Shaping a nanobody against RraB

A glutamate juts from a helix of the target, the ribonuclease E inhibitor RraB from Alteromonadaceae, and hydrogen bonds with a loop of the nanobody binder. Beside it lies a strip of aromatic and aliphatic side chains. All structures and outcomes here come from computer predictions of the interface, not from measurements.

Target sequence: MIENKLRCLSNSGFDLSGQRRIEFEFYMTTKVSLDKLFSKLNVQDGSAQLIRRKLKSGGYSLRVRCQVYCNSKHIGEWLSFYTIVGRECNAILENWRFVVRT

Starting nanobody: QVQLQESGGGLVQPGGSLRLSCAASGDIPSMELVGWYRQAPGHQRELVAVKAQFGFTFYTESVKGRFTISRDNARKMVYLQMNSLKPEDTAVYYCNAFKLQESGGRFDFESYWGQGTQVTVSS

Numbering runs sequentially along each chain, without an antibody scheme. That glutamate is target E77, held by the binder's CDR2, while CDR1 lies against target E77, S80 and F81, and CDR3 reaches target M1, I84 and R87. Each round makes replacements in the parent, the best design so far.

What does E32→N do in CDR1? Predicted binding stays about the same. The glutamate rests against target E77, whereas the asparagine rests against target S80. Removing an acid from beside another acid brings no evident benefit, and the parent stands.

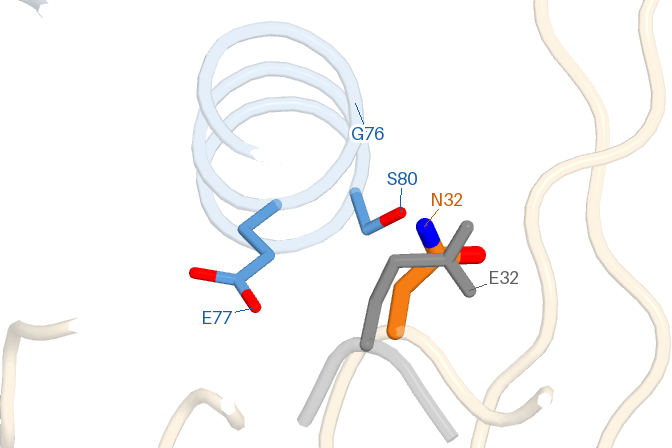
E32→N near target G76, E77 and S80, with the old side chain gray, the new one orange and target residues blue. Only one of the repeated predictions is pictured each time, with dashes for its possible hydrogen bonds; the discussion ignores those that don't recur across predictions.

How do L33→D in CDR1 and G105→A in CDR3 fare together? They make a far poorer predicted binder. In the parent, L33 lies on target S80 and F81, while G105 only grazes target M1. The variant cannot be placed reliably. Burying a charge against an aromatic ring is a plausible cost, though neither replacement is isolated.

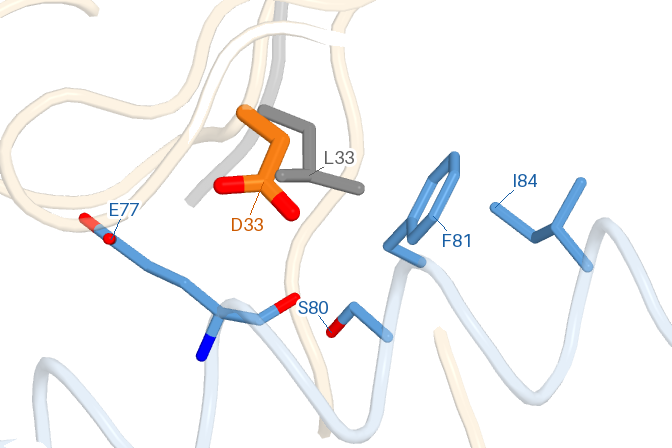
L33→D, with target E77, S80, F81 and I84.

What follows from F54→V in CDR2? Little changes in predicted binding. Valine keeps the contacts with target K73 and H74 and the backbone hydrogen bond to target E77, giving up only the ring's packing against E77. The ring seems dispensable, but the parent keeps it.

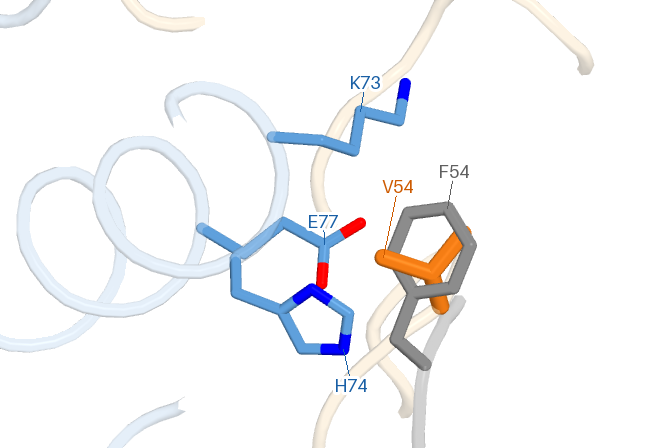
F54→V beside target K73, H74 and E77.

What about F56→Y in CDR2 with F98→A in CDR3? The pair is expected to hurt. Tyrosine still meets target W78 and F81 but leaves E77, and alanine loses phenylalanine's contact with target I84. The binder's Y37 also lets go of target E88, and its D108 loses a salt bridge to target R87. Either replacement could be responsible.

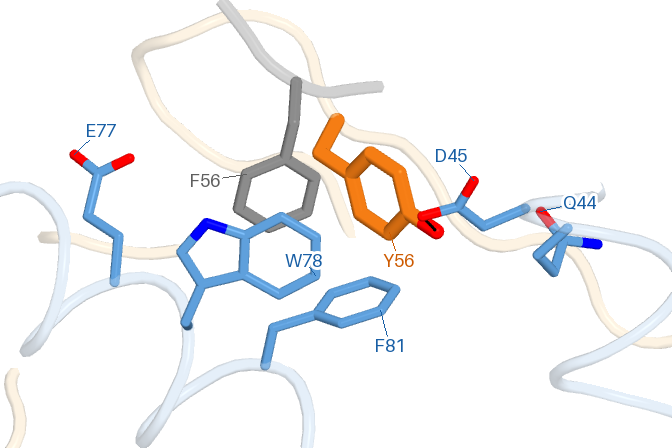
F56→Y among target Q44, D45, E77, W78 and F81.

Where do F58→M in CDR2 and F107→M in CDR3 lead? This design is predicted to bind more weakly. Position 58 keeps target F81 but loses K40, and position 107 keeps target L79 but loses M1 and W96. Flexible methionines probably cover these surfaces less fully than flat rings do.

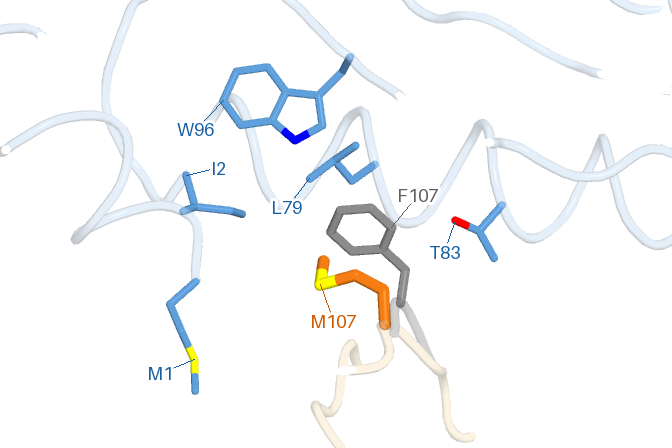
F107→M, with target M1, I2, L79, T83 and W96.

What happens when Q53→E accompanies F54→V in CDR2? The prediction is about level with the parent. The new glutamate forms a salt bridge with target K73 but also sits near the like charge of target E77, so attraction and repulsion may cancel. Valine again touches target K73 and H74, and both positions keep their backbone hydrogen bonds to E77.

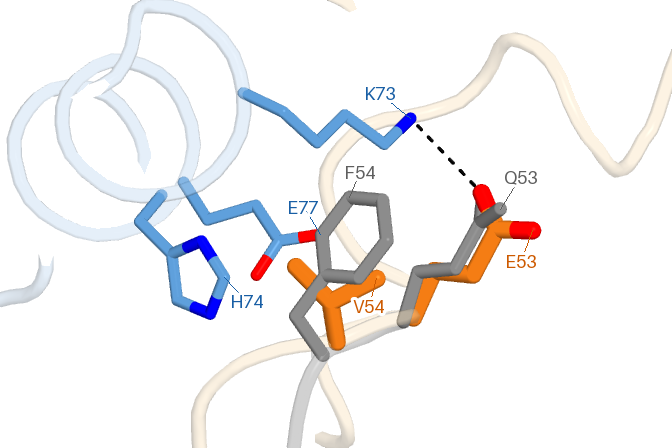
Q53→E and F54→V near target K73, H74 and E77.

How does the design take A52→H in CDR2 and E102→M in CDR3? They are expected to hurt greatly. The parent's small A52 sits against target E77, and its E102 hydrogen bonds to the backbone of target M1. No dependable arrangement emerges for the variant. Histidine may crowd the helix, and a methionine side chain is a poor substitute in a hydrogen bond.

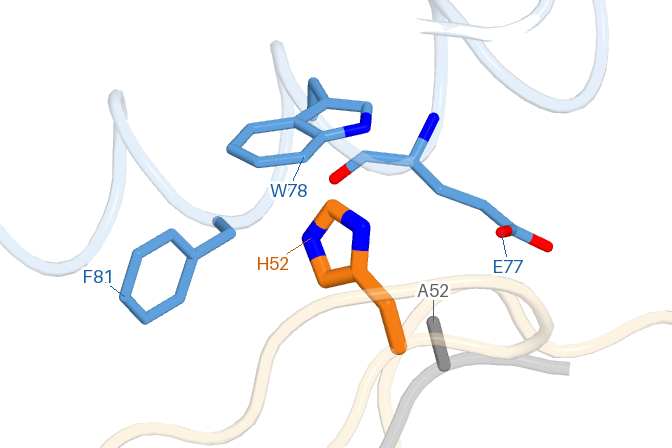
A52→H beside target E77, W78 and F81.

What comes of pairing E32→N with F58→Y? Predicted binding is essentially unchanged. Asparagine stays against target E77, adds G76 and hydrogen bonds to S80, while position 58 keeps target F81 and trades K40 for Q44. The binder's links from Y37 to target E88 and from D108 to target R87 disappear, perhaps offsetting the gains.

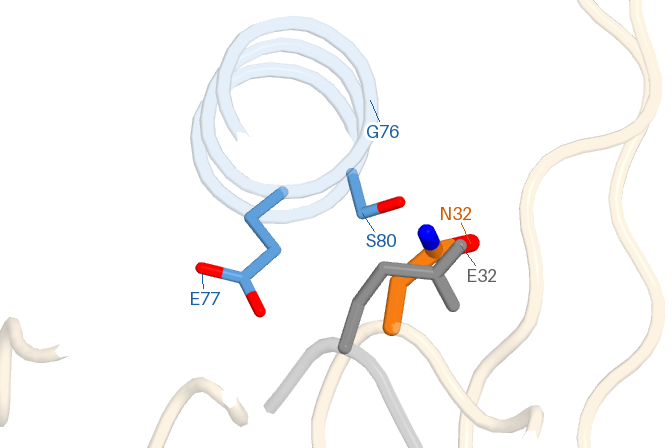
E32→N, with target G76, E77 and S80.

What is the effect of F54→D? The variant is predicted to bind far more weakly, and its position on the target is uncertain. Phenylalanine lies across target K73, H74 and E77. Aspartate offers little nonpolar surface and probably repels E77, just where the loop's backbone needs to approach it.

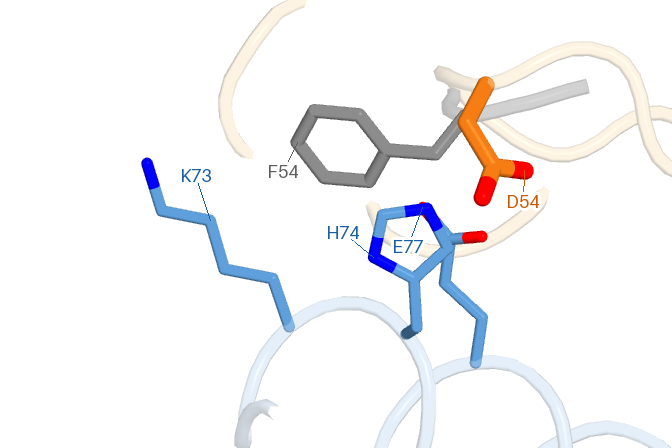
F54→D laid onto the parent's pose, with target K73, H74 and E77.

And F56→D together with E102→R? The result is a much poorer predicted binder, with no trustworthy model of the complex. The parent's F56 nestles against target E77, W78 and F81, so aspartate would remove aromatic packing and put one acid near another. Arginine may also upset the contact of binder E102 with target M1, and the effects cannot be separated.

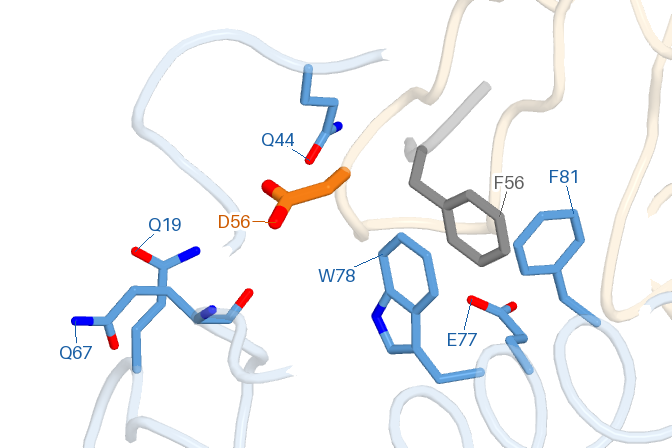
F56→D, with target residues including E77, W78 and F81.

How does F54→K compare with the parent? It is expected to hurt. Lysine only brushes target E77, losing the backbone hydrogen bond and the packing against target K73 and H74. A positive charge might seem to suit E77, but neighbouring K73 may repel it. With valine tolerated and both charges penalized, this position appears to prefer a nonpolar side chain.

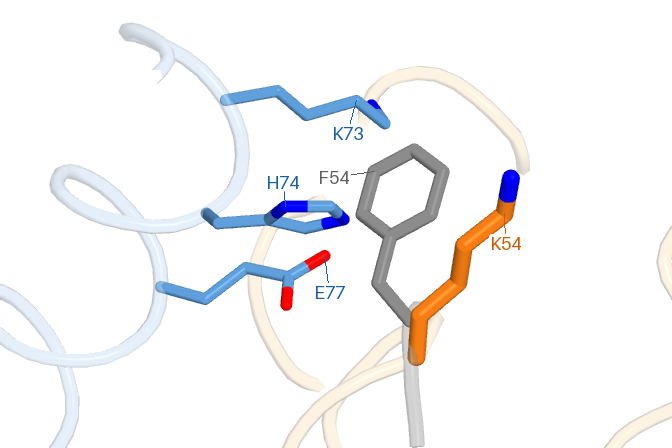
F54→K near target K73, H74 and E77.

What do A52→E in CDR2 and D108→H in CDR3 bring? Predicted binding is far weaker, and the variant finds no convincing fit. Glutamate introduces bulk and like charge where alanine touches target E77, while histidine removes the acid that pairs with target R87. Either could be costly.

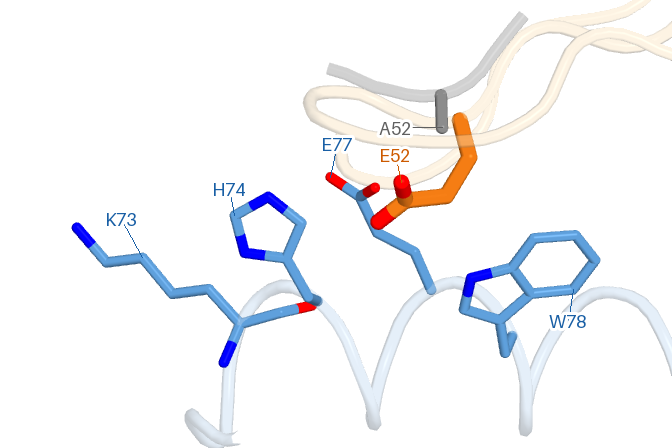
A52→E laid onto the parent's pose, with target K73, H74, E77 and W78.

What does G55→S do in CDR2? It gives a better predicted binder and is carried forward in the new parent. Glycine has no lasting contact with the target. Serine touches target H74 and hydrogen bonds to target E77 through both backbone and side chain, while binder L100 gains contact with target S80. A small, neutral hydroxyl seems well suited to joining the bonds around the carboxylate without crowding it.

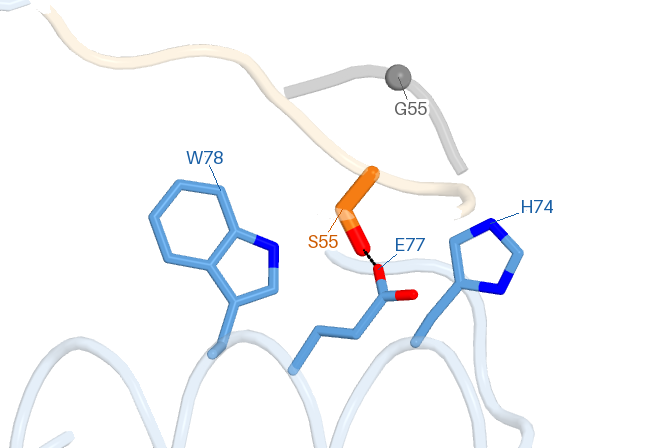
G55→S beside target H74, E77 and W78.

How does this parent respond to A52→I? The replacement is expected to hurt severely, and no reliable complex results. Alanine fits against target E77, and the branched isoleucine probably lacks room. As this change is made alone and adds no charge, it points to size, which also fits the rounds that put histidine or glutamate here.

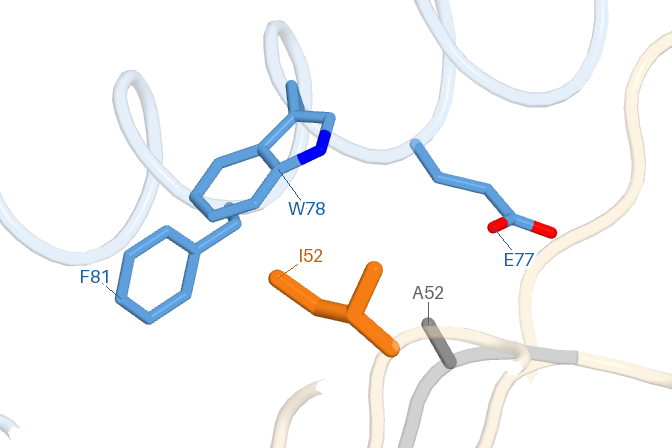
A52→I, with target E77, W78 and F81.

What about V50→W in CDR2 with D108→W in CDR3? Together they make a poorer predicted binder. At position 50, tryptophan extends the contact from target F81 to I84 and V85. At 108 it makes no stable contact, and the salt bridge to target R87 is gone. Binder L100, F107 and F109 lose contacts too, so disruption along CDR3 may outweigh the added packing.

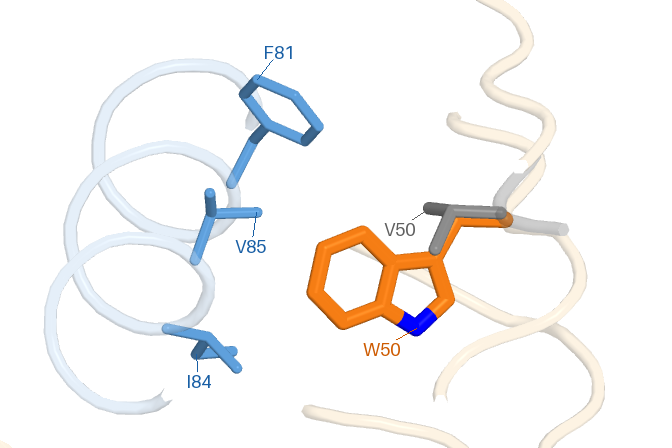
V50→W near target F81, I84 and V85.

What happens with F56→W? The design is predicted to bind more weakly. Tryptophan meets target E77, W78 and F81 just as phenylalanine does, and elsewhere binder L100 slips away from target G76. These contacts do not clearly explain the decline.

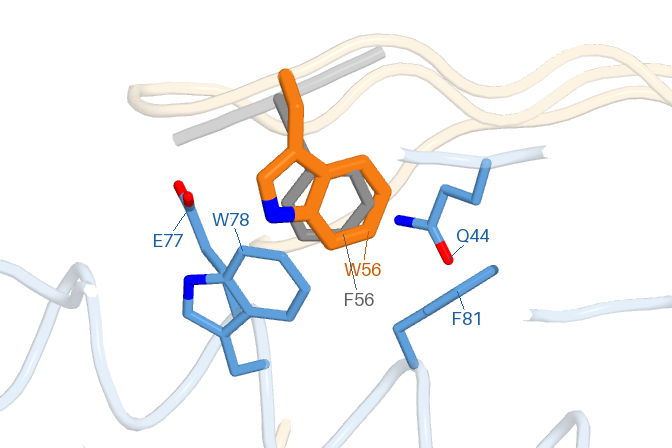
F56→W among target Q44, E77, W78 and F81.

How does F54→V fare alongside F109→Y in CDR3? It makes no appreciable difference to predicted binding. Valine retains target K73, H74 and the backbone bond to E77, and tyrosine covers target T83, I84 and R87 as phenylalanine does. The added hydroxyl finds no apparent partner, and neither replacement is kept.

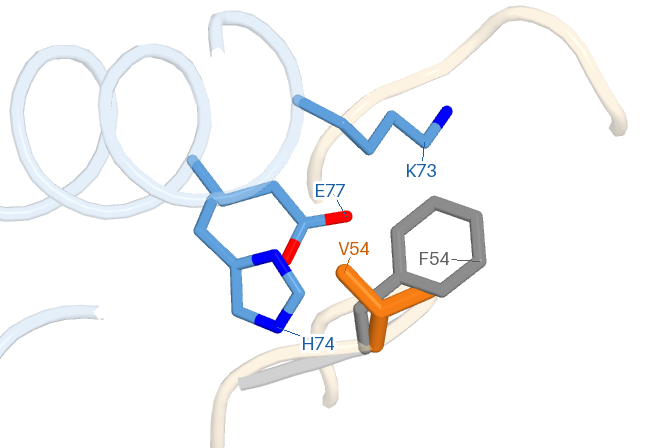
F54→V, with target K73, H74 and E77.

What follows from F58→Y with F109→N? This design is predicted to bind more tightly and becomes the parent. Tyrosine touches target Q44 and F81, as F58 does in the outgoing parent. Asparagine leaves target T83 and R87, stays on I84 and hydrogen bonds to both the side chain and backbone of S80, which binder E32 now touches too. These bonds are a plausible source of the gain, but neither replacement is tested alone, so the credit belongs to the pair.

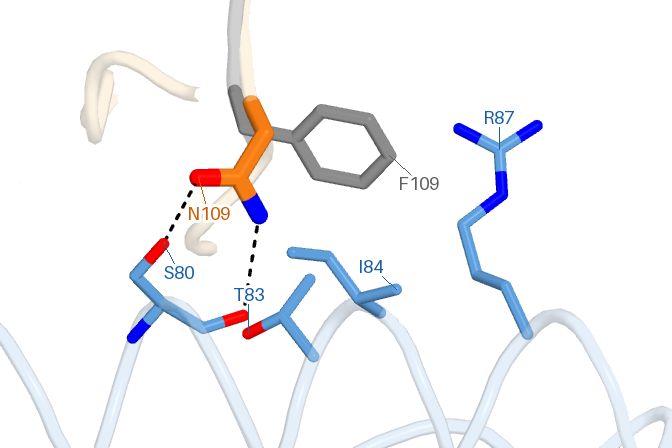
F109→N beside target S80, T83, I84 and R87.

Where do L33→D in CDR1 and R106→K in CDR3 lead? They are expected to hurt, and the parent stands. Aspartate exchanges leucine's packing for hydrogen bonds to target S80 and the backbone of F81. Arginine only skims target I92, L93 and E94, and lysine has no consistent contact. The new bonds may not repay the cost of burying a charge, in keeping with the earlier round containing L33→D.

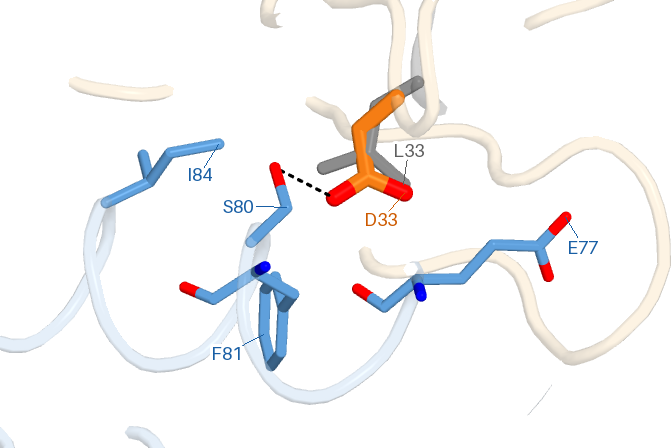
L33→D near target E77, S80, F81 and I84.

The best design overall carries G55→S, F58→Y and F109→N. It is a far better predicted binder than the starting nanobody, and its interface is modelled with confidence.

Final nanobody: QVQLQESGGGLVQPGGSLRLSCAASGDIPSMELVGWYRQAPGHQRELVAVKAQFSFTYYTESVKGRFTISRDNARKMVYLQMNSLKPEDTAVYYCNAFKLQESGGRFDNESYWGQGTQVTVSS

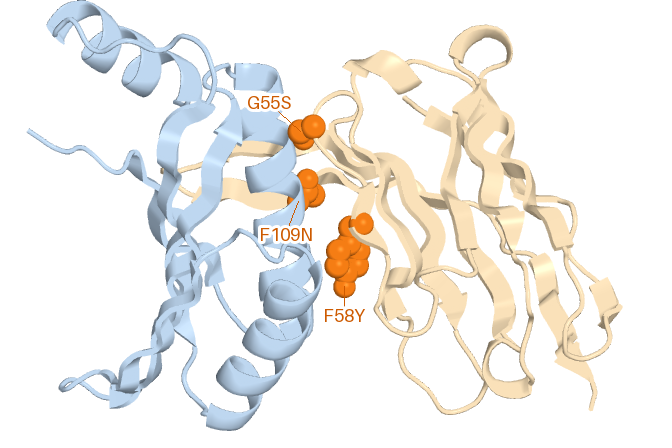
The whole final complex, with the target pale blue, the binder pale orange and the side chains that differ from the start as orange spheres.

What does this target want from a binder? The predictions favor a CDR2 that closely surrounds target E77, with backbone hydrogen bonds from binder positions 53 to 55, a small alanine at 52, a nonpolar phenylalanine or valine at 54 and a serine hydroxyl at 55. Around target F81, they favor leucine at binder position 33, phenylalanine at 56 and an aromatic ring at 58. Tyrosine there does well together with asparagine at 109, which bonds to target S80.

Along the same helix, the favored design keeps binder F98 on target I84, L100 and F107 on target L79, D108 paired with target R87 and framework Y37 bonded to target E88, while binder E102 holds target M1. None of these is tested alone. The predictions argue most directly against bulk at binder position 52, either charge at 54 and tryptophan at 56. Paired replacements also suggest avoiding aspartate at 33 or 56 and preserving the acid at 108.